A methionine sits at the very start of the target's chain, offering a flexible, oily side chain beside a short strand and helices rich in charged residues. The target is a RelE/ParE family toxin from a type II toxin-antitoxin system of Myxococcia, and our binder is an antibody Fv.

The target sequence: MTRYRILPPAKEELRNASRWYEEQREGLGHVLLDEFEERLGLALEQPQAGTIVGVTARGLPIRRHRLRRFARYSILMFVDEDGTPTVLAFSHSSRDPEHWKDRIR

The starting antibody: VH: QVQLQESGPGLVKPSETLSLTCTVSGYLLSHFSYWGWIRQPPGKGLEWIGSIDNKGNTVYNPSLKTRVTISVDTSKNQFSLKLSSVTAADTAVYYCARIRVLSPDDYGDPIGYFEIWGQGTMVTVSS VL: QSALTQPPSASGSPGQSVTISCTGTSSDVGRYPEVSWYQQHPGKAPKLMIYENSYRESGVPDRFSGSKSGNTASLTVSGLQAEDEADYYCSSVDSNFRFVFGGGTKLTVL

The two are predicted to dock like this:
């Protein structure tokens, strides 16, 4: 089966967003999760896509992939040295644009 | 709104191959996704048969592995089940389902559950 | 034999609480870290109720709750109602993406 990593703070951000949209309308949290997986899949197929917003301590590019329907959210990820994609943030545009930088190693 | 619909023959003769298709609407199977087949003999519990991802990678229940083939057809947005050499023990309701999978951080242990189910289709194995 | 063991039945009166257990074998501690729960009414497909041990699925009443302690997951139904009479299954997945279901629990509302 295909695998990816999601850091605990990023997983919590995704869950919080999904829960918030579910409270706005039944089923909308599931739509958010579907778009997250769609965007993640596209990012894995197109490794040069996405805006570079930083680098890891080992120089790996960290790329931002904006959601389409939920355009205030972005996936921040890098491809780890073992080839495994790692999601380090699911970031809302209202947050400090650098809120995730203490997660880099 | 993801929806799943099972289709296929409701009657299969012993020793033949059971063949079912699950049609997915509301999500493209070419995208990152996981899908499963589950069965339930009359009056009995649920049994996971196997799973497939959008790339065609499969995992099968070891008890069925020698007889099971699951495949995906992204052009039709369908995935399918074939179970060979059936007997009366294979009589069951067959469900397809969307699997939501999240890999845990650094552990490699997946988190997985059957988020959305089809309505199920009864398959009877009889002469 | 399923790697997840459930009691075959449980019962309670309307308004009471019932807890259904889902226990891995003692040699499997940590093998199934996350449990999901499914409700199935007669003739119907299973419906996801709880995922990742304790999170309620969309549209599930808050009287359904899940927890896990050690090798045992629990589904608690509080304020029991007639429509809660159904079969309940737990499920999990291992590090090789192999899924397992518990044997199921028939919940009767008295």
């Amino acid at each position: 089966m295909t695998r990816y990593r999601i850091l605990p703070p990023a997983k919590e951000e995704l869950r919080n967003a999904s829960r918030w949209y579910e409270e706005q309308r039944e089923g909308l949290g599931h739509v958010l999760l579907d778009e997250f997986e769609e965007r993640l899949g596209l990012a894995l197929e197109q490794p040069q896509a996405g805006t570079i917003v930083g680098v890891t301590a080992r120089g790996l590019p960290i790329r931002r992939h904006r959601l389409r329907r939920f355009a205030r959210y972005s996936i921040l990820m890098f491809v780890d040295e073992d080839g495994t994609p790692t999601v380090l943030a699911f970031s809302h545009s209202s947050r400090d644009p650098e809120h995730w930088k203490d997660r880099i190693r | 709104q993801v929806q799943l619909q099972e289709s296929g023959p409701g009657l299969v003769k012993p020793s033949e191959t059971l063949s079912l298709t699950c049609t997915v609407s509301g999500y493209l199977l070419s995208h990152f996704s996981y899908w499963g087949w589950i069965r339930q003999p009359p009056g009995k519990g649920l049994e996971w048969i196997g799973s497939i991802d959008n790339k065609g990678n499969t995992v099968y229940n070891p008890s069925l592995k020698t007889r099971v083939t699951i495949s995906v057809d992204t052009s039709k947005n369908q995935f399918s089940l074939k179970l060979s050499s059936v007997t009366a023990a294979d009589t069951a309701v067959y469900y397809c389902a969307r699997i939501r999978v999240l890999s845990p951080d650094d552990y490699g242990d997946p988190i997985g559950y059957f988020e959305i189910w089809g309505q199920g289709t009864m398959v009877t194995v009889s002469s | 034999q399923s790697a997840l063991t459930q009691p075959p039945s449980a019962s309670g009166s309307p308004g009471q609480s019932v807890t259904i257990s889902c226990t891995g074998t003692s040699s499997d501690v940590g093998r199934y870290p996350e449990v999901s729960w499914y409700q199935q009414h007669p003739g119907k497909a299973p419906k996801l109720m709880i995922y990742e041990n304790s999170y309620r699925e969309s549209g599930v009443p808050d009287r359904f709750s899940g927890s896990k302690s050690g090798n045992t997951a629990s589904l608690t139904v509080s304020g029991l109602q007639a429509e809660d009479e159904a079969d309940y299954y737990c499920s999990s997945v291992d590090s090789n993406f192999r899924f397992v279901f518990g044997g199921g629990t028939k919940l009767t509302v008295l």

Numbering runs sequentially along each chain, rather than following an antibody scheme. Every structure here is a computed model, and calculation, not experiment, decides whether a mutation helps binding, hurts it or leaves it alone.

## Heavy-chain 98 and 106

We begin with heavy-chain arginine 98 to glutamate and aspartate 106 to threonine, both in CDR-H3. Arg98 forms salt bridges with target Asp34 and Glu37, while Asp106 only grazes target Arg5.

The variant scores far below the starting design and yields no reliable model of the complex. Placing an acid against two acids is the likely cause, though the two mutations are not tested separately.

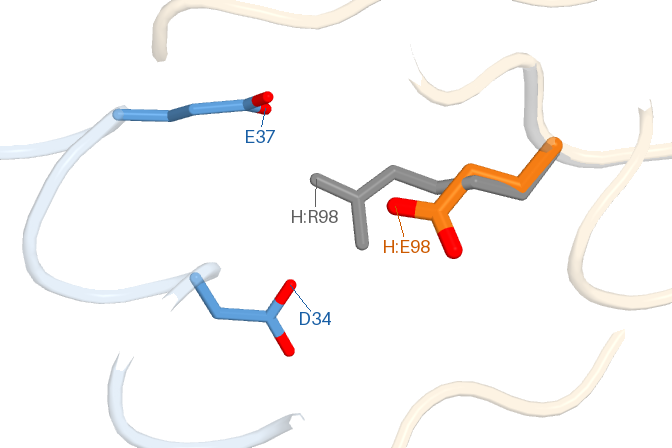
Heavy-chain arginine 98 to glutamate, overlaid on the earlier pose, with the old side chain gray, the new one orange and target Asp34 and Glu37 blue. The close-ups each come from a single predicted structure, whose polar contacts are dashed; only those that persist from model to model count as bonds in the text.

## Heavy-chain 103

Next comes heavy-chain serine 103 to leucine. This serine hydrogen-bonds to the backbone of target Tyr4.

The result is level with the start, which we keep. Leucine rests against target Arg3, and its backbone bonds to that of target Ile6, so one set of contacts seems to replace another.

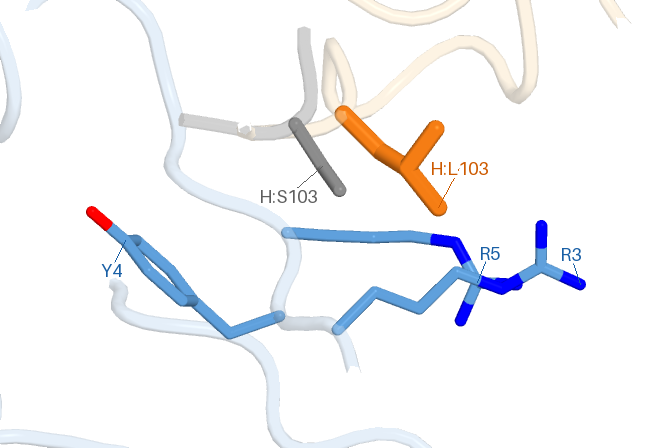
Heavy-chain serine 103 to leucine, with target Arg3, Tyr4 and Arg5.

## Heavy-chain 34 and 108

Now take heavy-chain tyrosine 34 to aspartate with glycine 108 to arginine. Tyr34, in CDR-H1, lies against target Met1, and Gly108 brushes target Arg3.

This pair scores below the start, with no trustworthy pose to inspect. Aspartate may be a poor partner for methionine, or the new arginine may repel target Arg3.

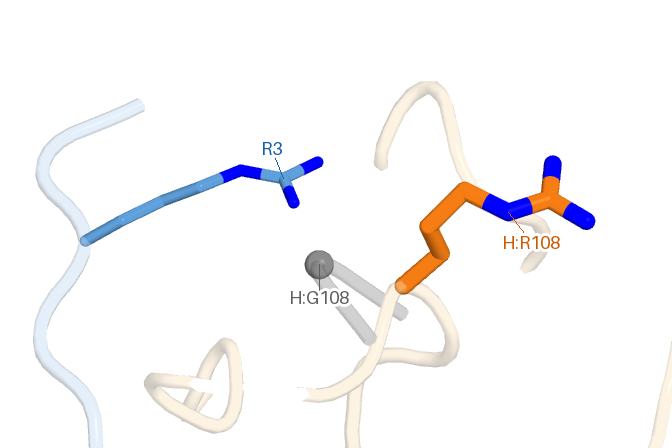
Heavy-chain glycine 108 to arginine, overlaid on the earlier pose, with target Arg3.

## Light-chain 55 and 57

In CDR-L2, we try light-chain tyrosine 55 to phenylalanine and glutamate 57 to alanine. Tyr55 both packs against and hydrogen-bonds to target Arg15, and Glu57 bonds to target His30.

The score hardly moves, so the start remains our lead. Phenylalanine still covers Arg15, while alanine makes no lasting contact. Both hydrogen bonds appear dispensable, perhaps because water can replace them.

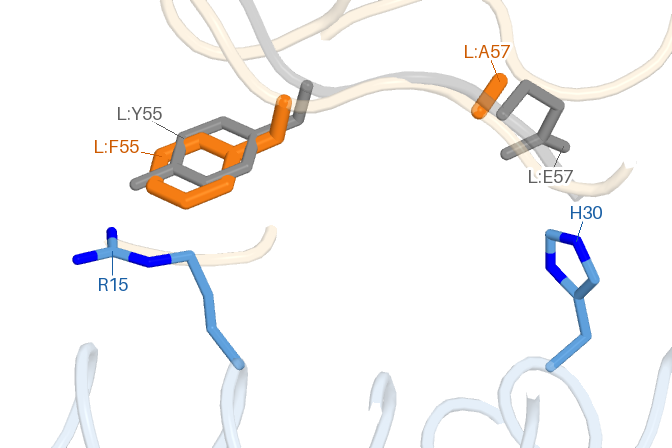
Light-chain tyrosine 55 to phenylalanine and glutamate 57 to alanine, with target Arg15 and His30.

## Heavy-chain 106

Here the mutation is heavy-chain aspartate 106 to arginine, at a position that just skims target Arg5.

It scores above the start and becomes the current lead. Arginine barely reaches Arg5 either, so its own contacts do not explain the gain. Heavy-chain Ser103 now meets target Arg5 and heavy-chain Ile111 meets target Lys11, suggesting the loop settles differently.

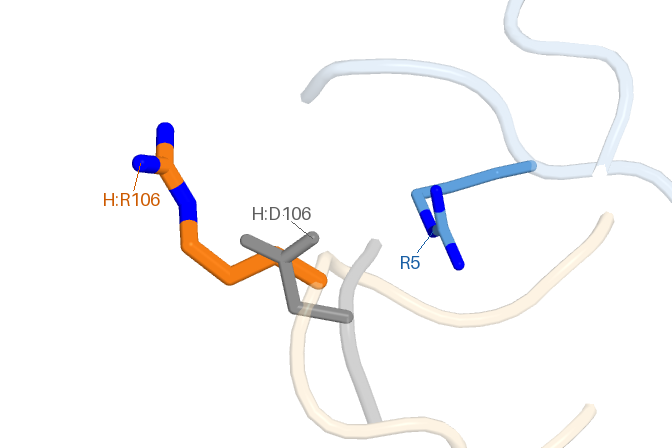
Heavy-chain aspartate 106 to arginine, with target Arg5.

## Heavy-chain 34

Consider heavy-chain tyrosine 34 to phenylalanine. In the current lead, this tyrosine contacts target Met1 and hydrogen-bonds to the backbone of target Thr2.

The variant ties with the lead, and tyrosine stays. Phenylalanine gives up the bond but keeps the Met1 contact, so the ring probably matters more than the hydroxyl.

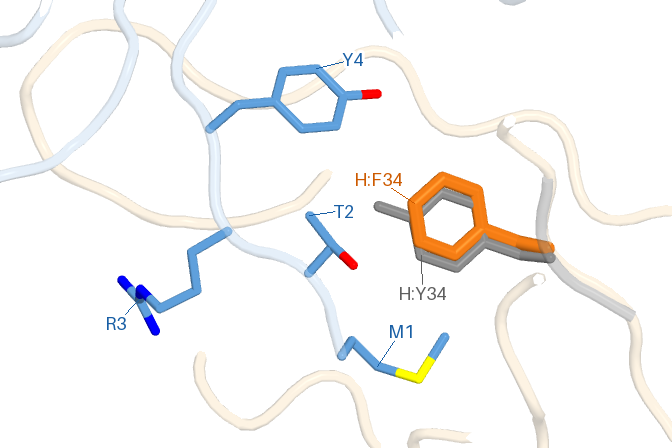
Heavy-chain tyrosine 34 to phenylalanine, with target Met1, Thr2, Arg3 and Tyr4.

## Heavy-chain 111

We turn to heavy-chain isoleucine 111 to aspartate. The isoleucine leans on target Lys11.

Aspartate scores above the current lead and is carried forward. It forms a salt bridge with Lys11, plausibly a better match for a charged amine than a hydrocarbon is. Elsewhere, heavy-chain Lys55 pairs with target Glu45, and heavy-chain Ser103 loses its bond to target Tyr4.

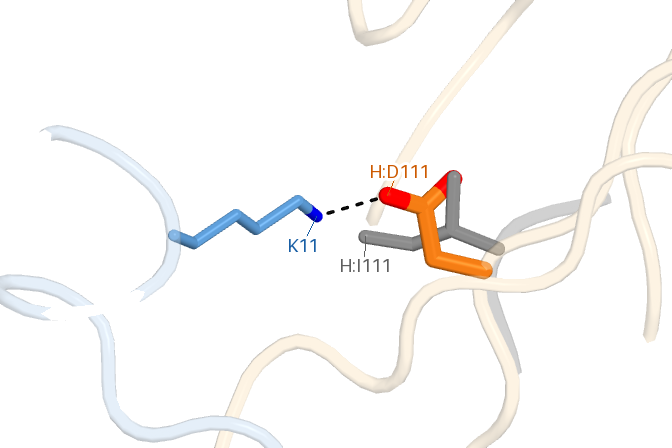
Heavy-chain isoleucine 111 to aspartate, with target Lys11.

## Heavy-chain 34 and 98

This variant combines heavy-chain tyrosine 34 to leucine with arginine 98 to lysine. Tyr34 engages target Met1 and Thr2, and Arg98 bridges target Asp34 and Glu37.

Together they score far below the current lead. Leucine still touches Met1, but both it and heavy-chain Asp53 lack the earlier bonds to Thr2. Lysine reaches only Glu37. Arginine's broad guanidinium group may be needed to span two acids, although the missing ring could also be responsible.

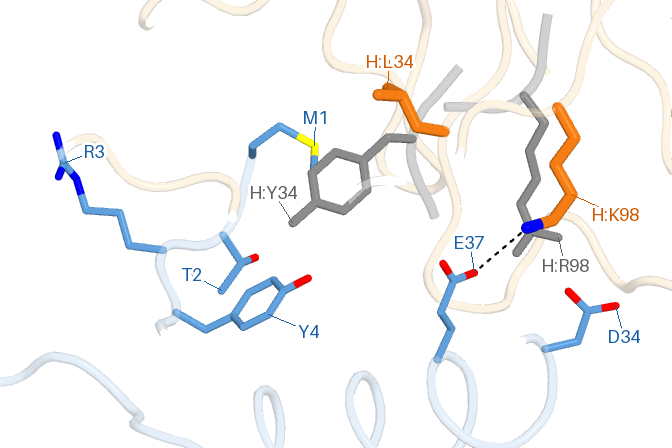
Heavy-chain tyrosine 34 to leucine and arginine 98 to lysine, with target Met1, Thr2, Asp34 and Glu37 among the residues drawn.

## Heavy-chain 32 and 58

Now we have heavy-chain phenylalanine 32 to leucine and threonine 58 to alanine. Phe32 sits among target Thr2, Tyr4, Glu37, Leu40, Gly41 and Leu44, while Thr58 is at the fringe of target Met1.

The variant scores above the current lead and replaces it. Leucine keeps Thr2, Glu37, Leu40 and Gly41, alanine has no stable contact, and heavy-chain Ser103 regains its bond to target Tyr4. A smaller side chain may fit more easily against the helix, but we cannot assign the credit to either mutation.

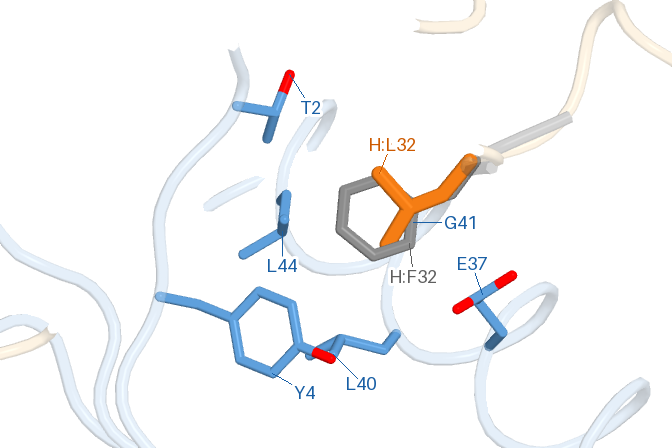
Heavy-chain phenylalanine 32 to leucine, with target Thr2, Tyr4, Glu37, Leu40, Gly41 and Leu44.

## Heavy-chain 32 and light-chain 95

Next are heavy-chain leucine 32 to isoleucine and light-chain serine 95 to arginine. Leu32 has the contacts just described, and Ser95, in CDR-L3, bonds through its backbone to target Arg3.

Here the score falls far below the lead's. Isoleucine retains only target Glu37 and Gly41, and arginine finds no steady partner. Branching near the backbone may spoil the fit at 32, or the added positive charge may be unwelcome near Arg3.

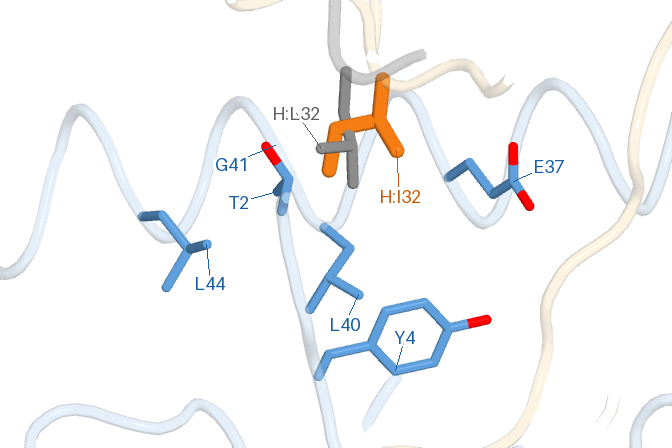
Heavy-chain leucine 32 to isoleucine, with target Thr2, Tyr4, Glu37, Leu40, Gly41 and Leu44.

## Heavy-chain 103, another side chain

We try heavy-chain serine 103 to glutamate, where serine bonds to the backbone of target Tyr4.

Glutamate scores below the current lead. It scarcely contacts Tyr4 and forms no salt bridge. Since leucine was tolerated earlier, an unpaired charge is a likelier problem than size.

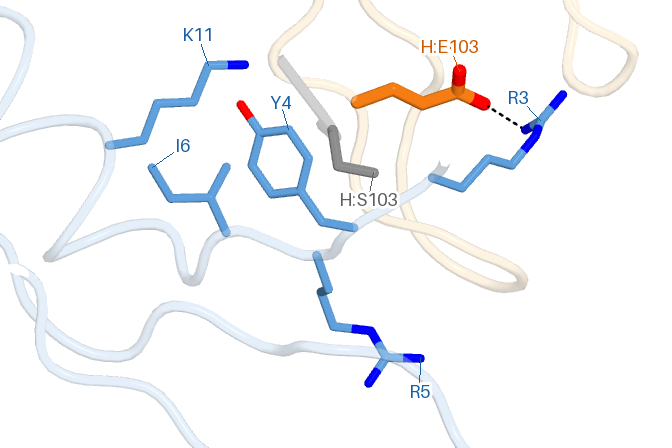
Heavy-chain serine 103 to glutamate, with target Arg3, Tyr4, Arg5, Ile6 and Lys11.

## Light-chain 96

Light-chain asparagine 96 to aspartate alters a residue in glancing contact with target Arg3.

Variant and lead score about the same, and asparagine stays. Aspartate remains just as peripheral, apparently too loosely placed to profit from the opposite charge.

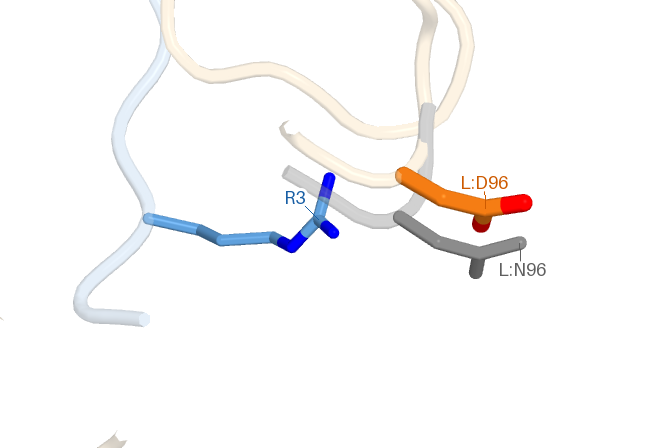
Light-chain asparagine 96 to aspartate, with target Arg3.

## Heavy-chain 33 and 115

Now take heavy-chain serine 33 to threonine and glutamate 115 to glutamine. Ser33 lightly touches target Glu37, and Glu115 lies near the like charge of target Asp34.

This combination scores far below the current lead. Threonine stays marginal, and glutamine rests on target His30. Removing a repulsion should help, so the local contacts offer no explanation. Farther away, light-chain Ser95 and Phe97 release target Arg3 and heavy-chain Ser103 loses target Tyr4, hinting at a wider shift.

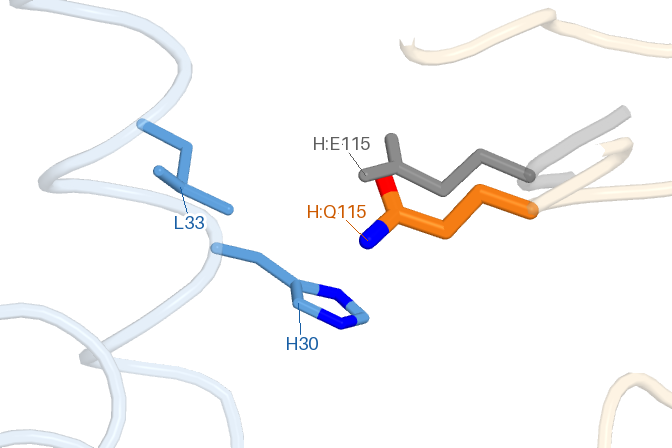
Heavy-chain glutamate 115 to glutamine, with target His30 and Leu33.

## Heavy-chain 57 and 104

Consider heavy-chain asparagine 57 to serine with proline 104 to tyrosine. Asn57 grazes target Met1, and Pro104 grazes target Lys11.

The variant scores above the current lead and takes its place. Serine bonds to the backbone of Met1. Tyrosine packs against target Met1 and Arg3, hydrogen-bonds to Arg3 and pairs backbone to backbone with target Tyr4. Heavy-chain Ser103 shifts its bond to target Ile6, and light-chain Ser95 and Phe97 let go of Arg3. Unlike proline, tyrosine has a backbone NH, which may help the loop align with the strand, though either mutation could contribute.

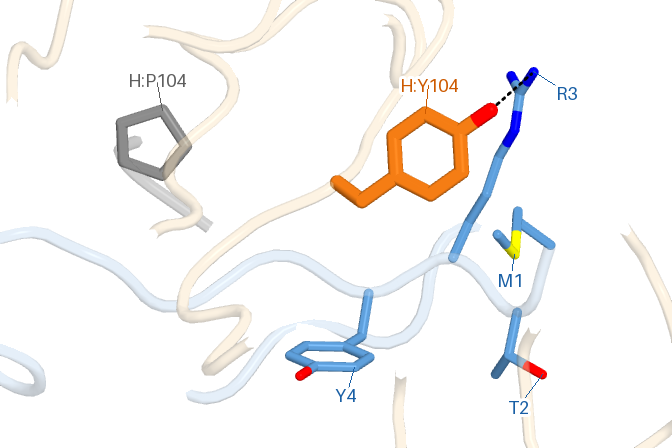
Heavy-chain proline 104 to tyrosine, with the old binder overlaid on the new pose and target Met1, Thr2, Arg3 and Tyr4 drawn.

That variant is our best overall, scoring far above the start with a confidently predicted interface. Its mutations, all heavy-chain, give Leu32, Ser57, Ala58, Tyr104, Arg106 and Asp111.

The final antibody: VH: QVQLQESGPGLVKPSETLSLTCTVSGYLLSHLSYWGWIRQPPGKGLEWIGSIDNKGSAVYNPSLKTRVTISVDTSKNQFSLKLSSVTAADTAVYYCARIRVLSYDRYGDPDGYFEIWGQGTMVTVSS VL: QSALTQPPSASGSPGQSVTISCTGTSSDVGRYPEVSWYQQHPGKAPKLMIYENSYRESGVPDRFSGSKSGNTASLTVSGLQAEDEADYYCSSVDSNFRFVFGGGTKLTVL

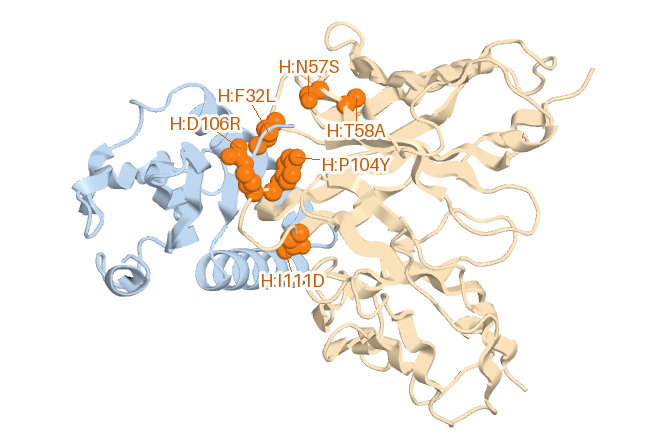
The final complex, with the target pale blue, the binder pale orange and side chains that differ from the start as orange spheres.

So what does this target want? The predictions favor arginines at heavy-chain 98 and 100 facing target Asp34 and Glu37, although Arg100 is never varied, and an acid at heavy-chain 111 for target Lys11. Around target Met1 and the adjoining strand, they favor aromatic rings at heavy-chain 34 and 104, with backbone hydrogen bonds along the strand. Leucine at heavy-chain 32 suits the helix near target Gly41, and arginine at heavy-chain 106 seems to help indirectly. A ring at light-chain 55 covers target Arg15, with its hydroxyl optional.

The predictions argue against an acid at heavy-chain 103. With less certainty, because these mutations come in pairs, they also discourage replacing heavy-chain Arg98, removing the ring at 34, putting isoleucine at 32, disturbing Ser33 and Glu115 together, or adding arginine at heavy-chain 108 or light-chain 95, near target Arg3.